Biochemist: The target is the KH type-2 domain of the GTPase Era from Dinoroseobacter shibae: LHQELPYQLTVETENWEERKDGSVRIDQVVYVMRDGHKGILLGHKGETAKAVSKAAREELVEFLGRKVHLFLQVKVRP

The starting nanobody, numbered sequentially, is: QVQLVESGGGLVQAGGSLRLSCVVSGSPLFILAMGWYRQAPGKQRELVAAIFYNDGTDYVDSVKGRFTISKDNAKKTVYLQMNSLKPEDTADYFCNLTQLFGPRNNVWGQGTQVTVSS

Structural biologist: Every structure and binding outcome we discuss is computed rather than measured.

Biochemist: Is the nanobody mutant with F52D and L100H predicted to bind more strongly?

Structural biologist: No, far more weakly, with no reliable pose. In the starting design, CDR2's F52 rests against target L9, H37, I40 and L41, and CDR3's L100 against target V11, Q28 and L72. These largely hydrophobic sites probably resist polar replacements, though neither substitution can be blamed alone.

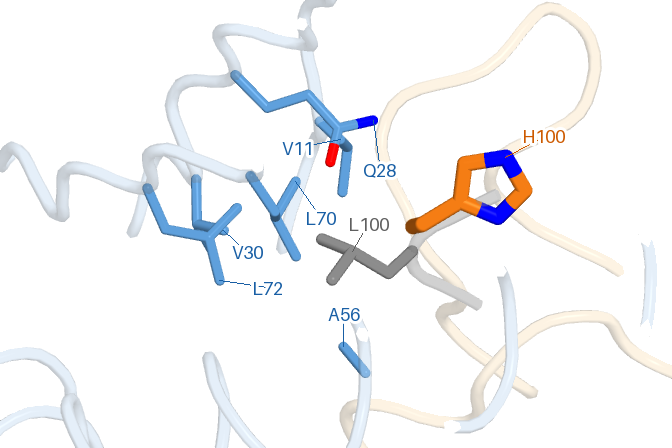
L100H laid onto the earlier pose near target V11, Q28 and L72, with the old side chain gray, the new orange and target residues blue. In every panel, a dashed line is a polar contact in that particular model; the discussion ignores those that don't recur across predictions.

Biochemist: My colleague expects F101T, in CDR3, to bind more poorly than the incumbent. Does it?

Structural biologist: The prediction agrees. F101 spans target Q28, A56, L60 and L70, whereas threonine reaches only L60. The smaller side chain likely leaves this pocket underfilled.

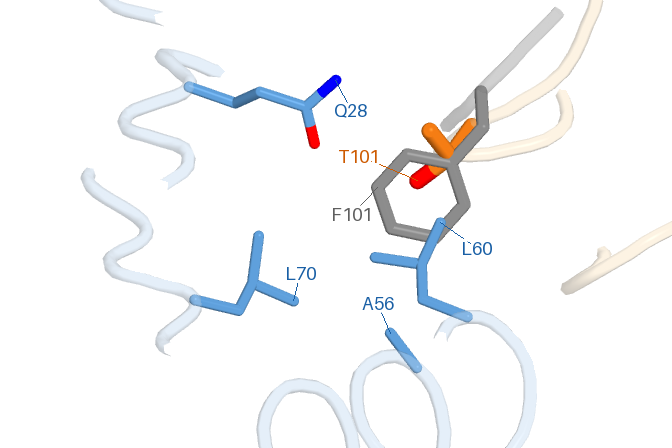
F101T with target Q28, A56, L60 and L70.

Biochemist: If we make T98I and F101L, both in CDR3, do we lose affinity?

Structural biologist: Yes, predicted affinity falls. Isoleucine touches target L9, as threonine does. Leucine keeps target A56 and L60 but misses Q28 and L70. That again suggests a need for phenylalanine's reach, but the two effects cannot be separated.

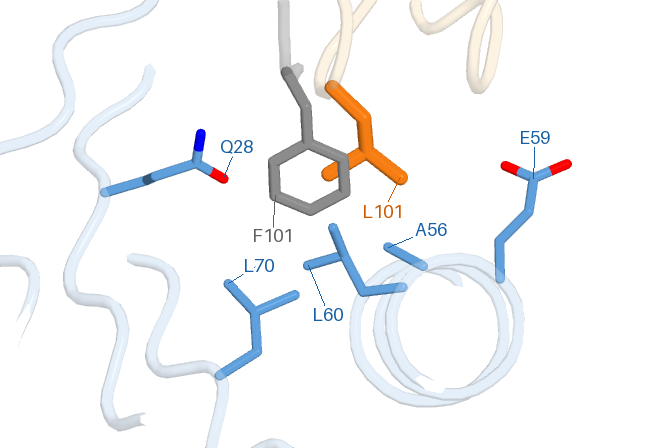
F101L with target Q28, A56, L60 and L70.

Biochemist: Does L100F strengthen binding?

Structural biologist: No, modelled binding is weaker. The ring adds contacts with target V30, A56 and L70, but loses V11 and the backbone hydrogen bond to target Q28. Leucine's fit may matter more than extra bulk.

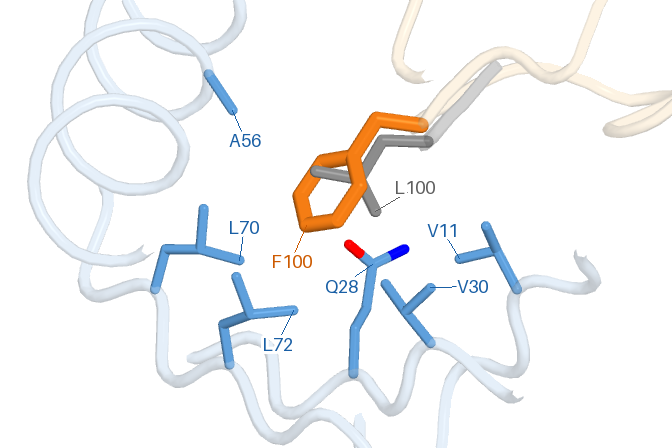
L100F with target V11, Q28, V30 and L70.

Biochemist: Is my colleague right that T98D binds more poorly?

Structural biologist: Yes, as computed. Aspartate still touches target L9, but placing a charge against a leucine probably carries a desolvation cost. Binder N54 also loses its hydrogen bond to target T48.

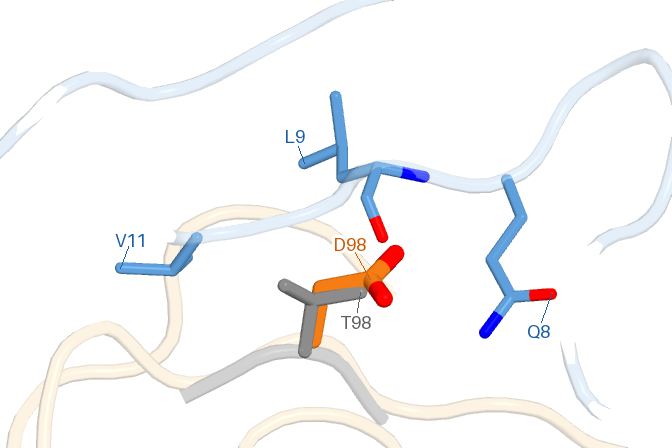
T98D with target Q8, L9 and V11.

Biochemist: Would L32R, in CDR1, cost us affinity?

Structural biologist: Yes, it is predicted to. Leucine contacts target V30; arginine instead meets target L9 and L41, hydrogen-bonding to the latter's backbone. The pose shifts, pulling binder L29 off target F63 and binder F52 off target L9. A long, charged side chain seems hard to accommodate here.

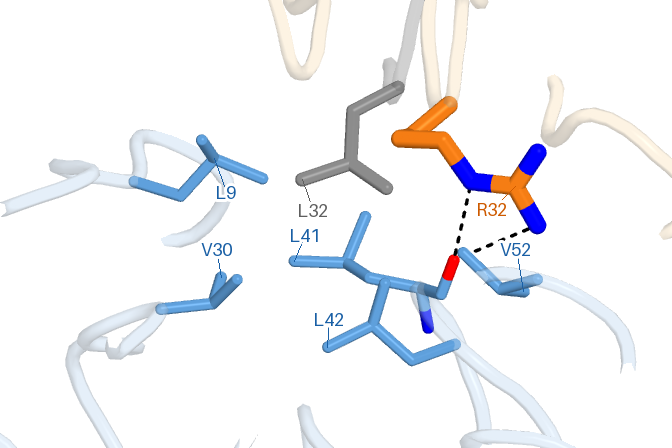
L32R with target L9, V30 and L41.

Biochemist: Is the mutant combining L29Y in CDR1 and N106D in CDR3 expected to bind more strongly?

Structural biologist: No, it is predicted to bind more weakly. Tyrosine keeps leucine's contact with target F63. Aspartate retains the hydrogen bond to target Q8, but loses the packing there and the bond to target L9's backbone. Either substitution could be responsible.

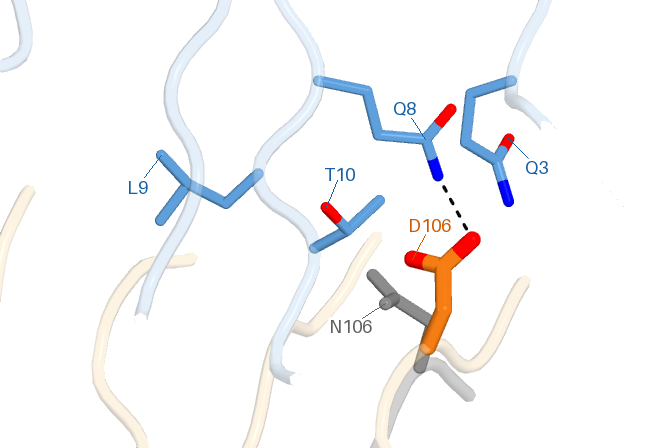
N106D with target Q8, L9 and T10.

Biochemist: My colleague suspects N106W binds more poorly than the incumbent. Is that so?

Structural biologist: In the model, yes. The hydrogen bond to target L9's backbone survives, but tryptophan leans on target Y7 and gives up Q8. The aromatic contact apparently cannot replace asparagine's compact, polar fit.

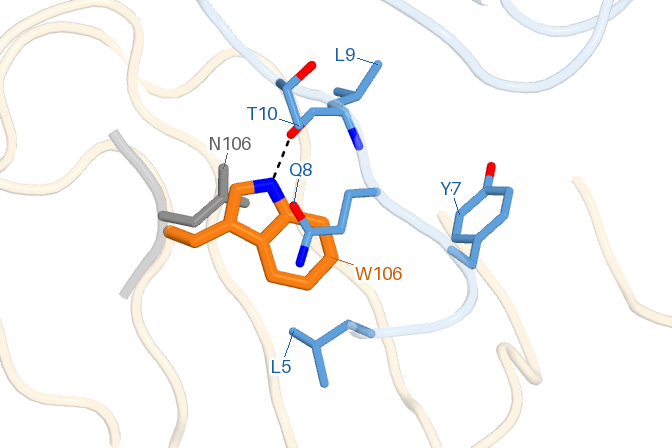
N106W with target Y7, Q8 and L9.

Biochemist: With T98Y, do we lose affinity?

Structural biologist: Yes, predicted affinity falls steeply. Tyrosine extends beyond target L9 to T10 and V11, hydrogen-bonding to their backbone. However, binder L100 loses its packing against target Q28, and binder N105 leaves target V11. The ring may be crowding its CDR3 neighbours.

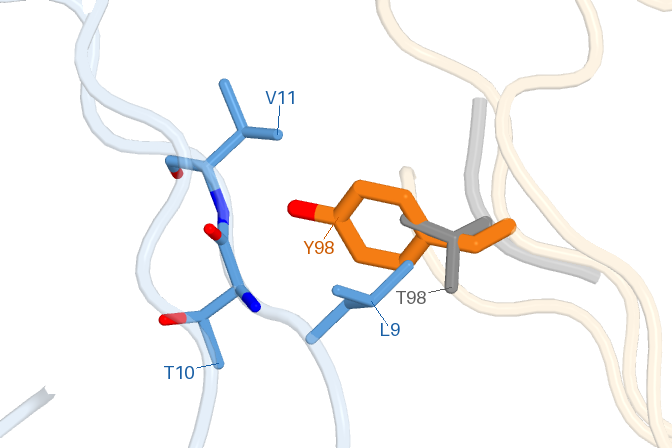
T98Y with target L9, T10 and V11.

Biochemist: Does N54L, in CDR2, bind more strongly?

Structural biologist: Yes, it is predicted to, and becomes the incumbent. Asparagine hydrogen-bonds to target T48 and the backbone of target I40; leucine simply nestles against T48, while binder L32 picks up target L9. Perhaps those bonds barely repay the cost of shedding water.

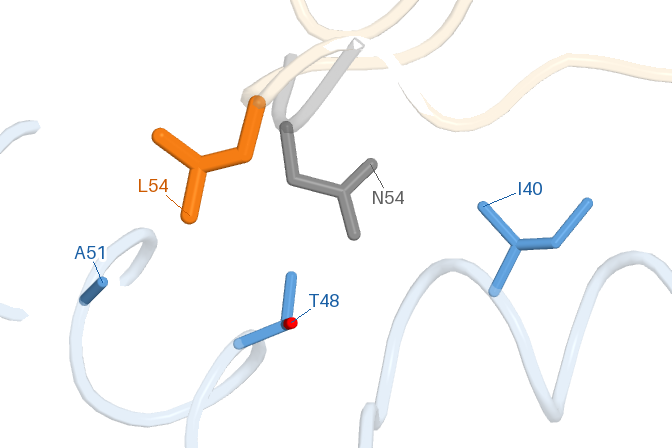
N54L with target I40, T48 and A51.

Biochemist: Is it true, as my colleague thinks, that adding Y53W in CDR2 weakens binding?

Structural biologist: No, computed binding is comparable, so the incumbent stays. Tyrosine lies against target V52 and A55, and tryptophan adds A51. Either ring seems to cover this helix adequately.

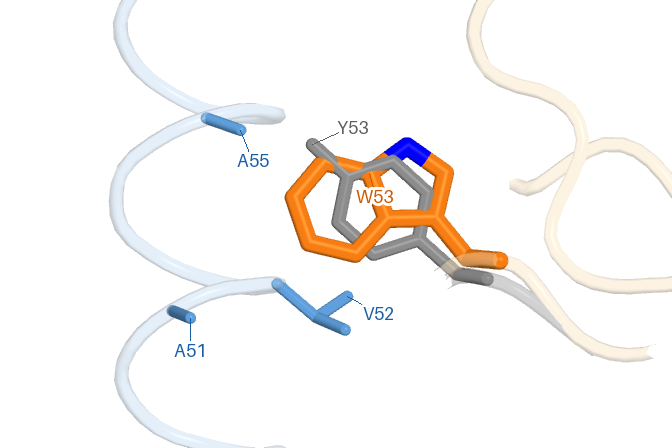
Y53W with target A51, V52 and A55.

Biochemist: If we make D58H, also in CDR2, does affinity drop?

Structural biologist: Yes, according to the prediction. Histidine stays against target H37 but loses aspartate's hydrogen bond to it and the salt bridge to target R34. Packing alone seems a poor replacement for those polar contacts.

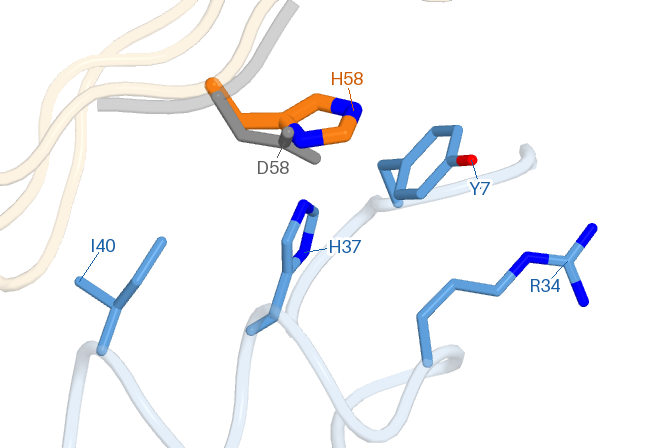
D58H with target R34 and H37.

Biochemist: Is T98L predicted to bind more strongly?

Structural biologist: Yes, and it joins N54L in the incumbent. Where threonine touches only target L9, leucine covers L9, T10 and V11. In the binder's framework, Y37 gains a hydrogen bond to target L9's backbone and Q44 one to target Y7, although binder L54 leaves target T48. Leucine plausibly offers nonpolar reach without tyrosine's bulk.

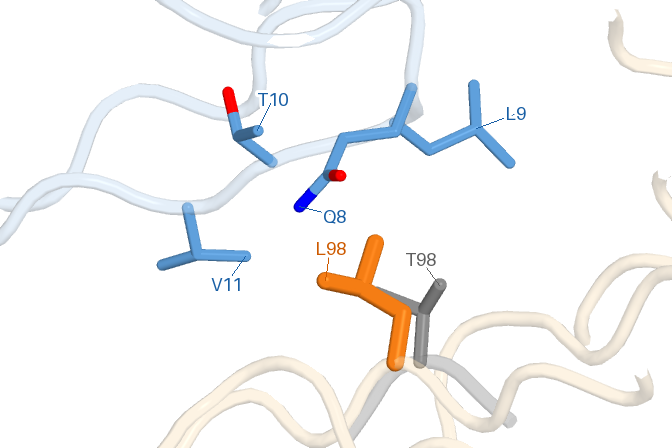
T98L with target L9, T10 and V11.

Biochemist: My colleague expects L32I with D58S to bind more poorly. Does it?

Structural biologist: No, modelled binding is stronger, and both are carried forward. Binder L32 by now touches target V30, L41 and V52; isoleucine keeps the last two. Serine gives up the salt bridge to target R34 but, unlike histidine, hydrogen-bonds to target H37, which may be the more important link. Framework L47 also gains target L9. Neither substitution can take sole credit.

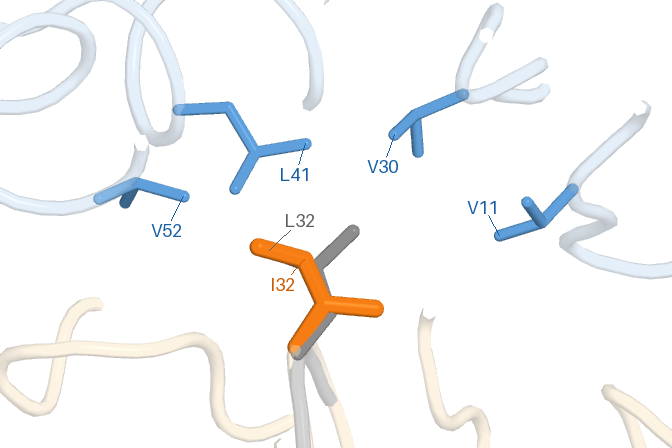
L32I with target V30, L41 and V52.

Biochemist: Do we lose affinity with F52L and Y59D in CDR2?

Structural biologist: Yes, the predicted loss is large, and no dependable pose emerges. Binder Y59 only grazes target R34, whereas F52 sits among target L9, H37, I40 and L41. I suspect the missing ring, though F52 is not changed alone.

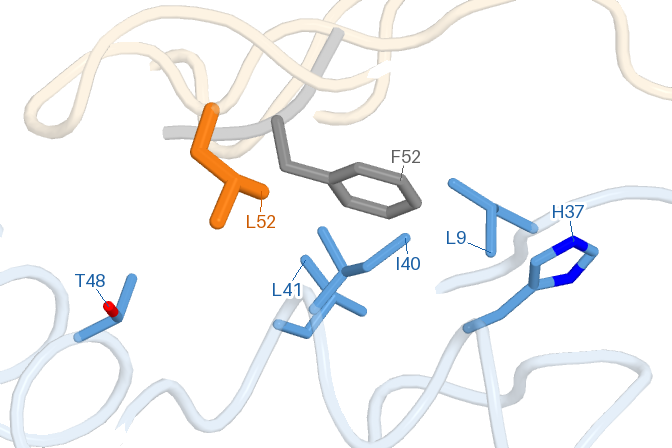
F52L with target L9, H37, I40 and L41.

Biochemist: Does the mutant with F30R in CDR1 and T57S in CDR2 bind more strongly?

Structural biologist: No, it is predicted to bind far more weakly. Binder F30 lies along target V52, A55, A56 and E59. Arginine gains a salt bridge to E59 but loses A55, while position 57 just brushes target I40 either way. Charge against this mostly nonpolar helix face is the likelier cause, though it is not isolated.

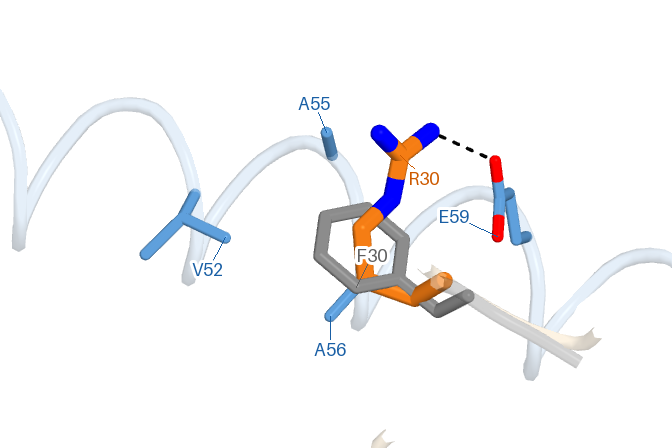
F30R with target V52, A55, A56 and E59.

Biochemist: Is my colleague right to think L29P binds more poorly?

Structural biologist: Yes, far more poorly in the model. Proline loses leucine's contact with target F63 and scarcely reaches target E59. Neighbouring binder F30 loses its packing and backbone hydrogen bond to E59, suggesting that proline distorts CDR1.

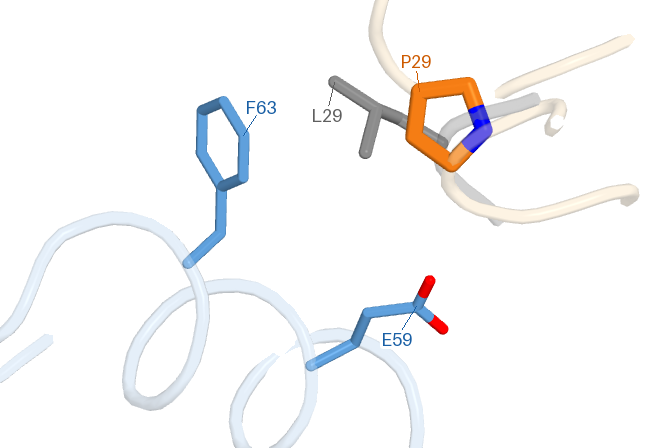
L29P with target E59 and F63.

Biochemist: Which design is best overall?

Structural biologist: The one carrying L32I, N54L, D58S and T98L, which has a confidently modelled interface and is predicted to bind far better than the start: QVQLVESGGGLVQAGGSLRLSCVVSGSPLFIIAMGWYRQAPGKQRELVAAIFYLDGTSYVDSVKGRFTISKDNAKKTVYLQMNSLKPEDTADYFCNLLQLFGPRNNVWGQGTQVTVSS

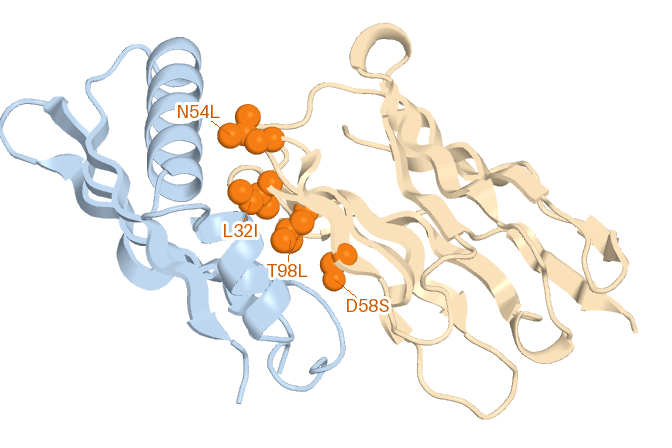
The final complex, with the target pale blue, the binder pale orange and side chains that differ from the start as orange spheres.

Biochemist: What does this target want from a binder?

Structural biologist: The predictions favor well-fitted hydrophobic side chains. On the binder, that means phenylalanine at 30 and 101 against the target's helical surface around A56, and at 52 beside target I40 and L41. Leucine suits 29 against target F63, 98 along target L9 to V11, and 100 against target V11 and L72. Position 32 suits an aliphatic residue, 53 takes tyrosine or tryptophan, and 54 prefers leucine to asparagine.

They also favor small polar residues at 58, bonding to target H37, and 106, bonding to target L9's backbone; the salt bridge to target R34 appears dispensable. They disfavor charge in the hydrophobic patches, aromatic bulk at 98, 100 or 106, a smaller residue at 101, and proline at 29. Extra contacts seem to help only when the surrounding fit survives.